# Minibinder variants against a bacterial SUI1 domain-containing protein

The target is a SUI1 domain-containing protein from Bacteria.

Target sequence: MSRLVYSTDIGRRCPTCGQASKECSCKNTQSTPSGDGVIRIRRETKGRKGKGVTIVNGLLLDAKELKVLGKELRQKLSTGGAIKDHELEFQGDHRQALKTLLETKGYSVKLSGG

Starting binder sequence: SLFQRMFERRFERKLRKFLRLLRKLKRTGDLRIWRRVVRYFRILYRMADYVEDERLMREFYDAQWELEDFEDANGLPPSDQ

Co-folded model of the target and the binder:
């Protein structure tokens, strides 16, 4: 249910945790992120060498949820990564693959800087 | 290139030390060992950007997952922060 109806009409779902509003515990969690709900993917390099990283920004998830999603995505991409300042970081250039994976999960995704 | 092979041998040596510490951490649960594991993880993570050997990278990523699983199971702060 919480996966398929996407915060439409069953008494609202919390955009952060996906729980029905009556069952949401986000008020008891201090690390609730905010934003417009659009996921933005960018690439950062340290210049001419190295694989660089792909950064996913704008997820309205708490720290635990970010970790779970990040781990799943790293597994699917067969790569490593990190979480910094509520952004998911992936080693290498995975912009298109991440866009596809996140859109399959129902997120709105934009590629930044490219 | 010779520099790339030397770099990857250095990465592999650090990875082996990291793996030994990770096994000891999982056996003992000792937070002082966990802090050493995290330090090695952060060094290896930066070096991994330049590692081309796929076997070494697979070992490193698997170990990252093991560390994350351990941290989750024990309520520890994420090492990738």
């Amino acid at each position: 249910m919480s996966r398929l109806v996407y915060s439409t009409d069953i008494g609202r779902r919390c955009p952060t945790c996906g729980q029905a509003s009556k069952e949401c515990s986000c008020k008891n969690t201090q690390s609730t992120p905010s934003g417009d709900g659009v996921i933005r993917i960018r690439r950062e390099t340290k210049g001419r060498k190295g694989k660089g990283v792909t950064i996913v920004n704008g997820l309205l998830l708490d720290a635990k949820e970010l970790k779970v999603l990040g781990k799943e995505l790293r597994q699917k991409l067969s790569t490593g990564g990190a979480i910094k300042d509520h952004e998911l970081e992936f080693q290498g250039d995975h912009r298109q693959a991440l866009k596809t994976l996140l859109e399959t999960k129902g997120y709105s995704v934009k590629l930044s800087g490219g | 290139s010779l520099f790339q092979r030397m770099f990857e041998r250095r990465f592999e040596r650090k990875l082996r030390k990291f793996l030994r510490l990770l096994r000891k951490l999982k056996r003992t649960g000792d937070l002082r060992i966990w802090r050493r594991v995290v330090r090695y993880f952060r060094i290896l993570y930066r070096m991994a950007d330049y590692v081309e050997d796929e076997r070494l990278m697979r070992e490193f990523y698997d170990a990252q997952w093991e560390l994350e699983d351990f941290e989750d199971a024990n309520g520890l702060p994420p090492s990738d922060q």

All structures and outcomes here are computational predictions, and nothing has been measured in a laboratory.

## Binder helices 2 and 3

The first candidate carries p.Asp49Phe + p.Trp65Met. In binder helix 2, Asp49 lies against target Gly50 and Lys51 and hydrogen-bonds to the backbone of Lys51 and Gly52; in helix 3, Trp65 touches target Gln75. The pair is annotated as strongly affinity-enhancing in prediction and becomes the running best. Phe49 keeps a main-chain bond to target Lys51 and meets Gly52, Val53 and Gln91, while Met65 spans target Lys71 and Gln75. Broader nonpolar contact may help, but neither mutation can be credited alone.

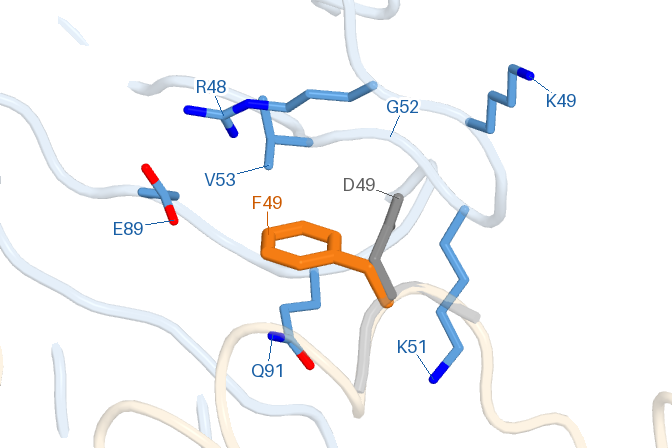
Binder p.Asp49Phe, with the old side chain in gray, the new in orange, and target residues including Lys51, Val53 and Gln91 in blue. Only one of the repeated predictions is pictured each time, with dashes for its possible hydrogen bonds; only those that persist from model to model count as bonds in the text.

Next, p.Phe49Asn + p.Gln64Glu replaces the ring beside target Val53 and a glutamine that hydrogen-bonds to the backbone of target Gly81. With this pair, the binder is predicted to end up binding far worse. The complex cannot be modelled reliably, so new contacts are unknown. One possibility is that glutamate cannot donate the hydrogen bond that glutamine supplies.

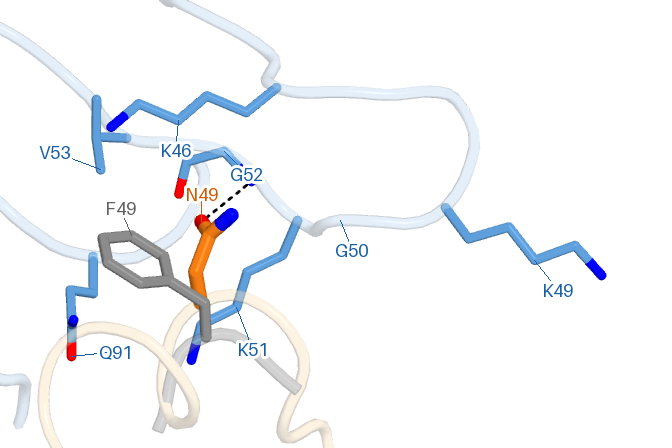
Binder p.Phe49Asn beside target Gly50, Lys51, Gly52 and Val53.

The candidate p.Gln64Ser + p.Met65Gln alters the same link to target Gly81, along with the methionine against target Lys71 and Gln75. In short, much worse binding is expected. Ser64 finds no stable partner, and Gln65 touches and hydrogen-bonds to target Gln75 only. Binder Tyr45 also loses its bond to target Glu89. Serine may be too short to reach the target backbone, though either mutation could contribute.

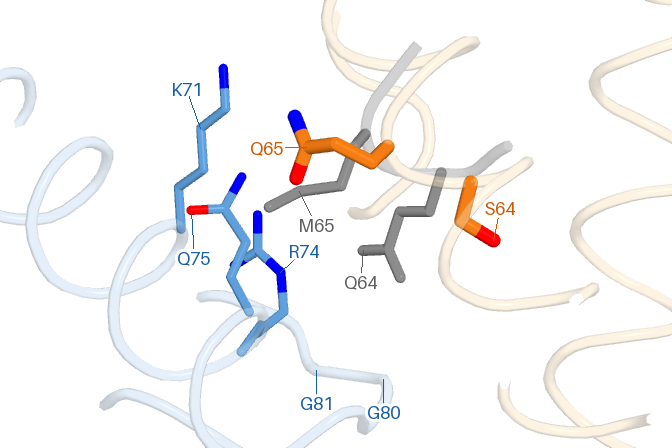
Binder p.Gln64Ser + p.Met65Gln with target Lys71, Gln75 and Gly81.

The mutation p.Phe49Thr puts a small polar residue in place of the ring touching target Gly52, Val53 and Gln91. Its computed annotation is affinity-neutral, and the running best keeps Phe49. Thr49 contacts only target Gln91, which suggests that the ring's wider contacts are dispensable.

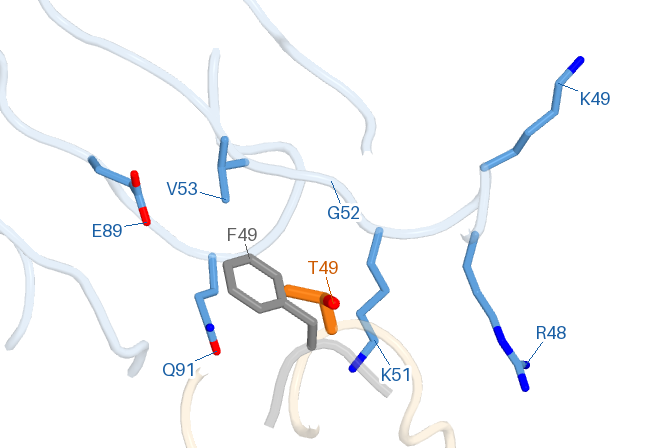
Binder p.Phe49Thr near target Gly52, Val53 and Gln91.

## Binder helix 3 and the C-terminal loop

In p.Tyr61Leu + p.Glu68Gln, the outgoing tyrosine covers target Ser78, Thr79 and Gly80, and the glutamate touches target Lys71 and forms a salt bridge with Arg74. As for this pair, the modelled binder ends up binding worse. Leu61 contacts target Arg74 and Ser78, and Gln68 hydrogen-bonds to that arginine. Reduced coverage of the loop, loss of the charge pair, or both may be responsible.

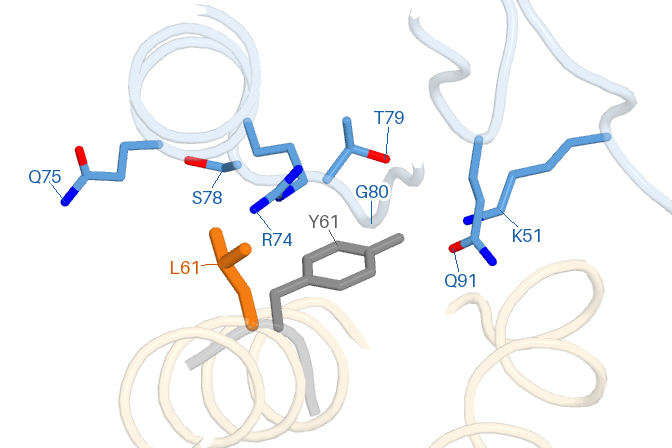
Binder p.Tyr61Leu with target Arg74, Ser78, Thr79 and Gly80.

The candidate p.Asp72Leu + p.Asp80His replaces two binder aspartates. Asp72 forms a salt bridge with target Lys67, while Asp80 rests against target Ala82 and pairs backbone to backbone with Ile83. The prediction, in brief, is far worse binding. His80 preserves the old contacts, but Leu72 only grazes target Lys67. The missing salt bridge is the more evident explanation, although it is not tested separately.

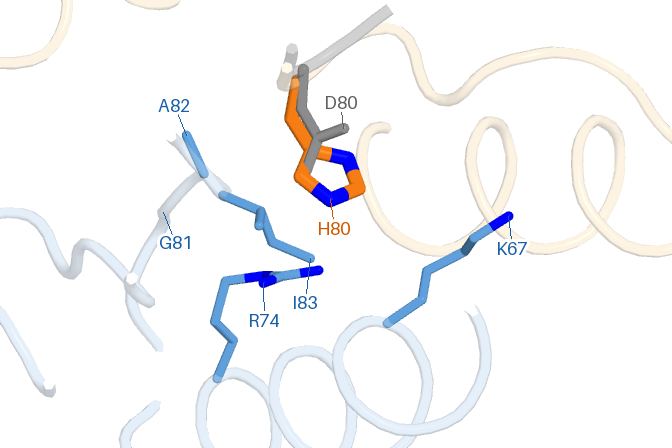
Binder p.Asp80His near target Gly81, Ala82 and Ile83.

With p.Asp80Asn, the acid beside target Ala82 and Ile83 becomes a neutral amide of similar size. The mutation is predicted to be affinity-enhancing and joins the running best. Asn80 makes the same contacts, while binder Tyr45 gains contact with target Ala82 and binder Tyr61 leaves target Ser78. These shifts do not clearly explain the gain; an amide may simply cost less than a carboxylate to shield from water.

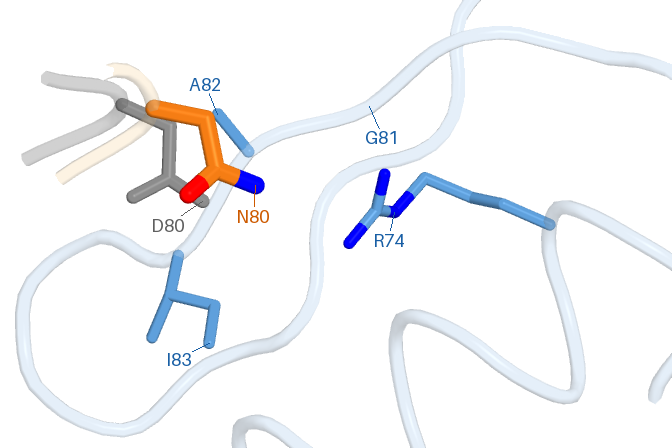
Binder p.Asp80Asn with target Arg74, Gly81, Ala82 and Ile83.

## The target's basic helix

The pair p.Met65Asp + p.Glu68Tyr changes the methionine lying against target Lys71 and Gln75 and the glutamate paired with target Arg74. Here the binder is expected to end up binding about as well as before, and neither mutation is kept. Asp65 takes over the salt bridge, while Tyr68 leans on target Arg74 and hydrogen-bonds to the Gly81 backbone. These contacts may offset the losses, which include a bridge from binder Asp72 to target Lys71.

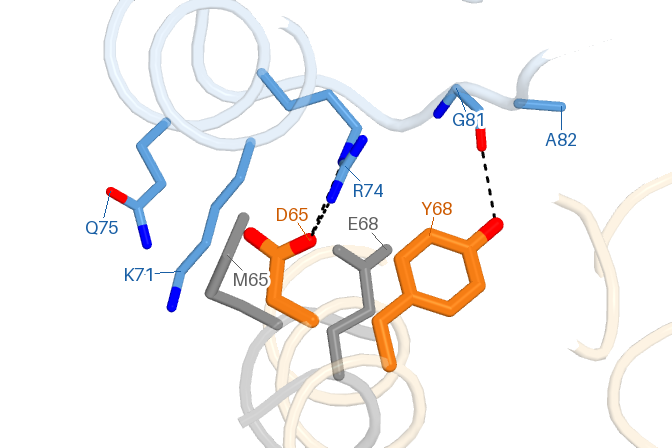
Binder p.Met65Asp + p.Glu68Tyr with target Lys71, Arg74, Gln75 and Gly81.

The mutation p.Met65Phe substitutes an aromatic ring for the flexible side chain touching target Lys71 and Gln75. In short, better binding is predicted, and Phe65 is carried forward. The ring retains both neighbours and adds target Arg74. These long polar side chains have nonpolar stems, which probably offer a good surface for a flat ring.

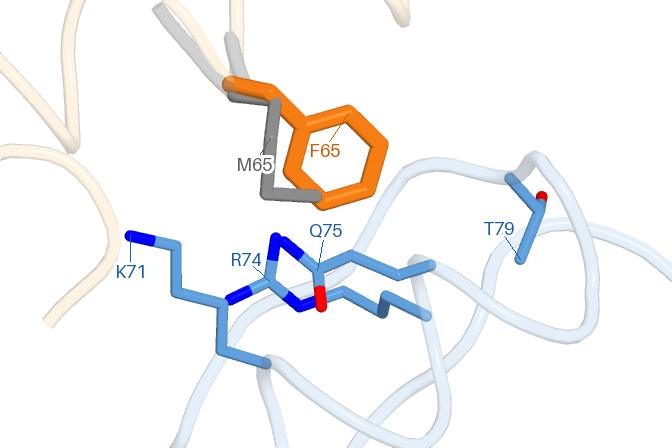
Binder p.Met65Phe beside target Lys71, Arg74 and Gln75.

Next, p.Asp69Trp replaces an aspartate that forms a salt bridge with target Lys71. Its predicted annotation is strongly affinity-reducing. Trp69 makes no lasting contact with the target, so the binder appears to give up a useful charge pair and gain no packing in return.

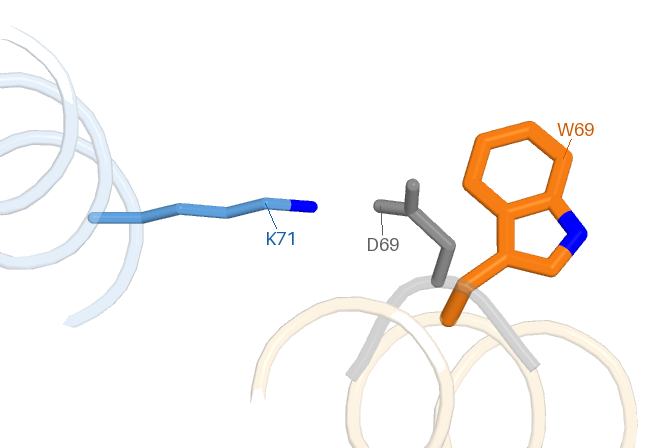
Binder p.Asp69Trp with target Lys71.

The candidate p.Glu68Tyr revisits the glutamate paired with target Arg74, now with Phe65 in the binder. This time the binder ends up with far worse computed binding. No dependable arrangement of the complex emerges. The earlier tolerance of Tyr68 plausibly relies on Asp65 supplying a substitute acid for the arginine, though crowding between the two rings is also possible.

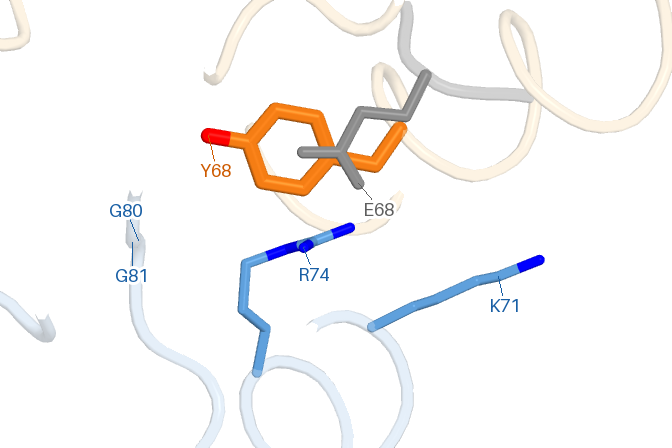
Binder p.Glu68Tyr near target Lys71, Arg74 and Gly81.

In p.Glu68Leu + p.Asn80Met, the partner of target Arg74 changes together with binder Asn80, which in the running best touches target Ala82 and bonds to the backbone of Gly81 and Ile83. Put briefly, the expectation is much worse binding. The binder's placement is too uncertain to assign contacts. Both new side chains are nonpolar, so lost charge pairing and hydrogen bonding are plausible causes.

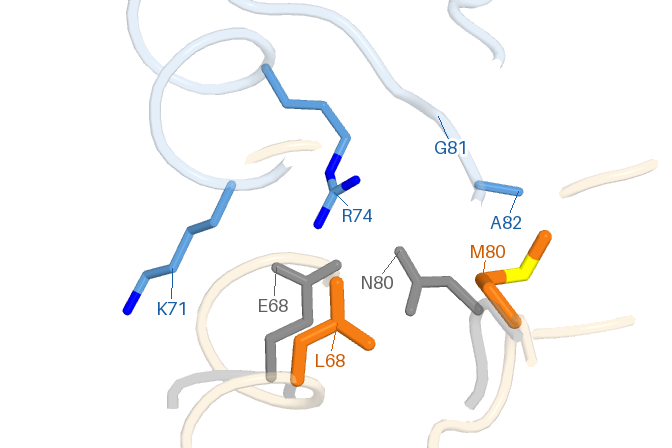
Binder p.Glu68Leu + p.Asn80Met with target Arg74, Gly81 and Ala82.

## The target's loops and strands

The candidate p.Phe49Asn + p.Asp62Lys replaces the ring against target Gly52, Val53 and Gln91, and a helix 3 aspartate with no consistent target contact. The pair is annotated as affinity-enhancing in prediction and becomes the running best. Asn49 touches target Gly50 and hydrogen-bonds to the backbone of Lys51 and Gly52, much as the starting aspartate does. Lys62 has no stable target partner, but an indirect effect cannot be excluded. Since Asn49 is acceptable here, p.Gln64Glu becomes the likelier cause of the second candidate's decline.

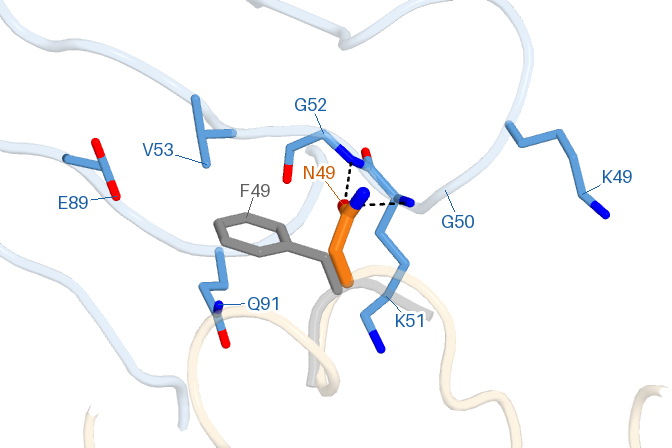
Binder p.Phe49Asn with target Gly50, Lys51, Gly52 and Gln91.

The mutation p.Asn49Met removes the amide bonded to the backbone of target Lys51 and Gly52. As for this change, the modelled binder ends up binding about as well as before, and Asn49 stays. Met49 keeps the main-chain bond to target Lys51 and, like phenylalanine, contacts Gly52, Val53 and Gln91. This position seems able to trade side-chain hydrogen bonds for packing at little cost.

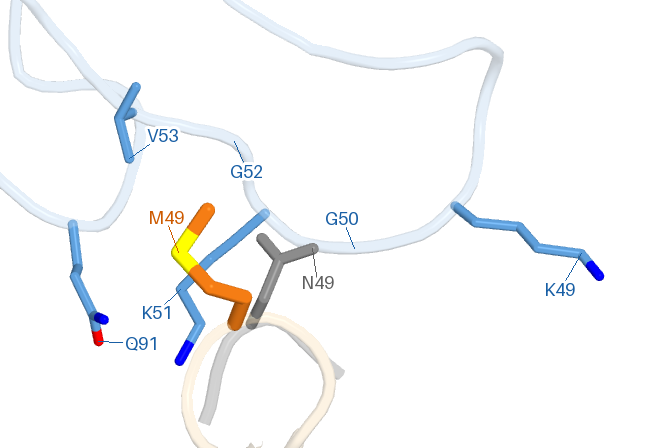
Binder p.Asn49Met beside target Lys51, Gly52, Val53 and Gln91.

With p.Tyr45Leu, the residue replaced is a helix 2 tyrosine that lies against target Gly81 and Gln91 and hydrogen-bonds to Glu89. In short, far worse binding is predicted. Leu45 retains only its packing and backbone bond with target Gln91. Binder Tyr61 also loses packing against that glutamine, and binder Asn80 loses its bond to target Gly81. The tyrosine probably supports neighbouring contacts as well as making its own.

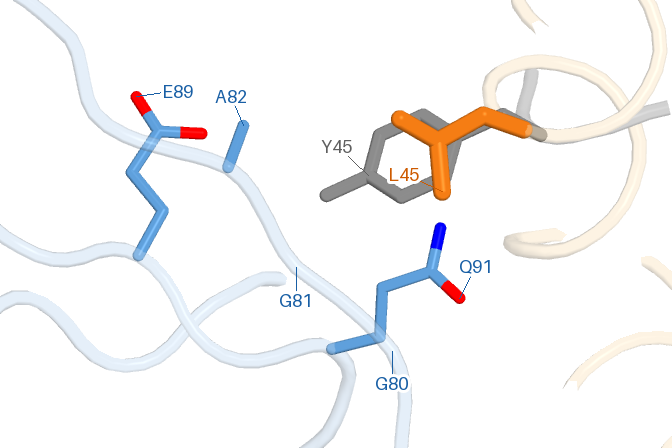
Binder p.Tyr45Leu with target Gly81, Glu89 and Gln91.

The mutation p.Gln81Met changes the binder's C-terminal residue, which touches target Ile83. It is computed to be affinity-neutral and is not retained. Met81 touches the same isoleucine, suggesting that this contact does not need the amide.

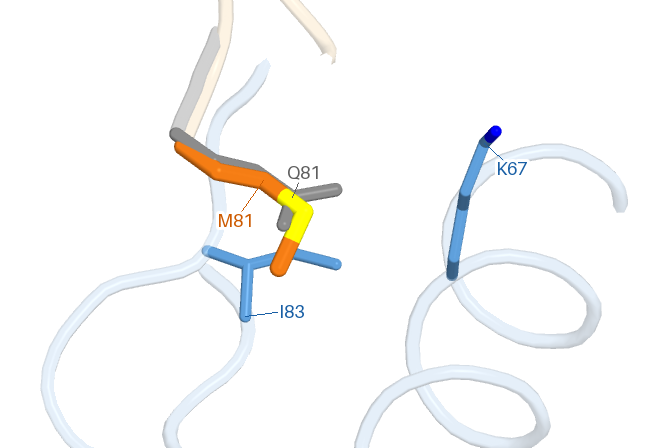
Binder p.Gln81Met near target Lys67 and Ile83.

In p.Tyr61Asn + p.Asp72Ala, the outgoing tyrosine covers target Thr79, Gly80 and Gln91 and hydrogen-bonds to that glutamine, while the aspartate bridges target Lys67 and Lys71. With both mutations, the binder is predicted to end up binding far worse. Asn61 touches target Thr79 and bonds to the backbone of Ser78 and Gly80, but Ala72 has no persistent contact, and binder Asn80 loses its bond to target Gly81. The new hydrogen bonds apparently cannot make up for removing the ring and the acid together.

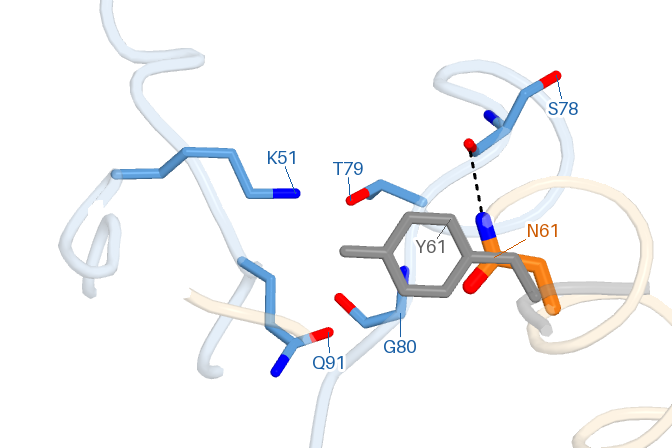
Binder p.Tyr61Asn with target Ser78, Thr79, Gly80 and Gln91.

## The whole interface

The best design overall differs from the start by p.Asp49Asn + p.Asp62Lys + p.Trp65Phe + p.Asp80Asn. It is predicted to bind far better than the starting binder, and its interface is modelled with confidence.

Final binder sequence: SLFQRMFERRFERKLRKFLRLLRKLKRTGDLRIWRRVVRYFRILYRMANYVEDERLMREFYKAQFELEDFEDANGLPPSNQ

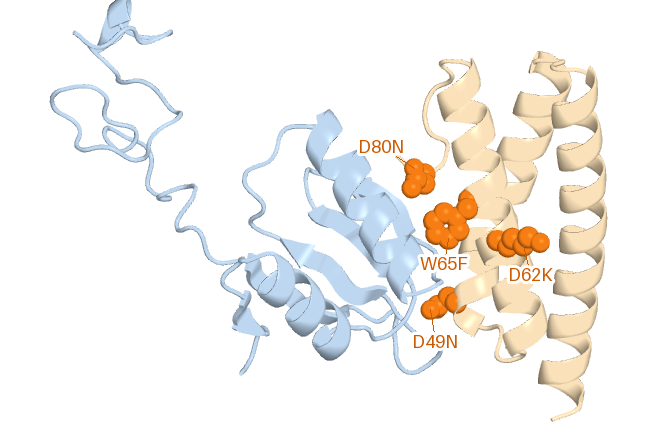
The final complex, with the target in pale blue, the binder in pale orange and side chains that differ from the start as orange spheres.

The predictions favor a row of acids facing the target's basic helix: binder Glu68 for target Arg74, Asp69 for target Lys71, and Asp72 for target Lys67 and Lys71. Single mutations support the roles of Glu68 and Asp69, whereas the evidence for Asp72 comes from pairs. Beside these acids, binder position 65 does better with phenylalanine than with methionine, probably by covering the stems of the target's long side chains.

Against the target's strands and loops, the predictions favor tyrosines and neutral amides. Binder Tyr45 supplies a ring over target Gly81 and Gln91 and a hydroxyl for Glu89, and binder position 80 prefers asparagine to aspartate. Binder Tyr61 and Gln64 also appear worth keeping, although each is changed only alongside another residue. Binder position 49 accepts both polar and nonpolar side chains, and position 81 takes glutamine or methionine.

The changes to avoid, on these predictions, are shrinking the interface tyrosines, disturbing the bond from binder Gln64 to the target backbone, and removing an acid that faces the basic helix without supplying another in reach of the same partner.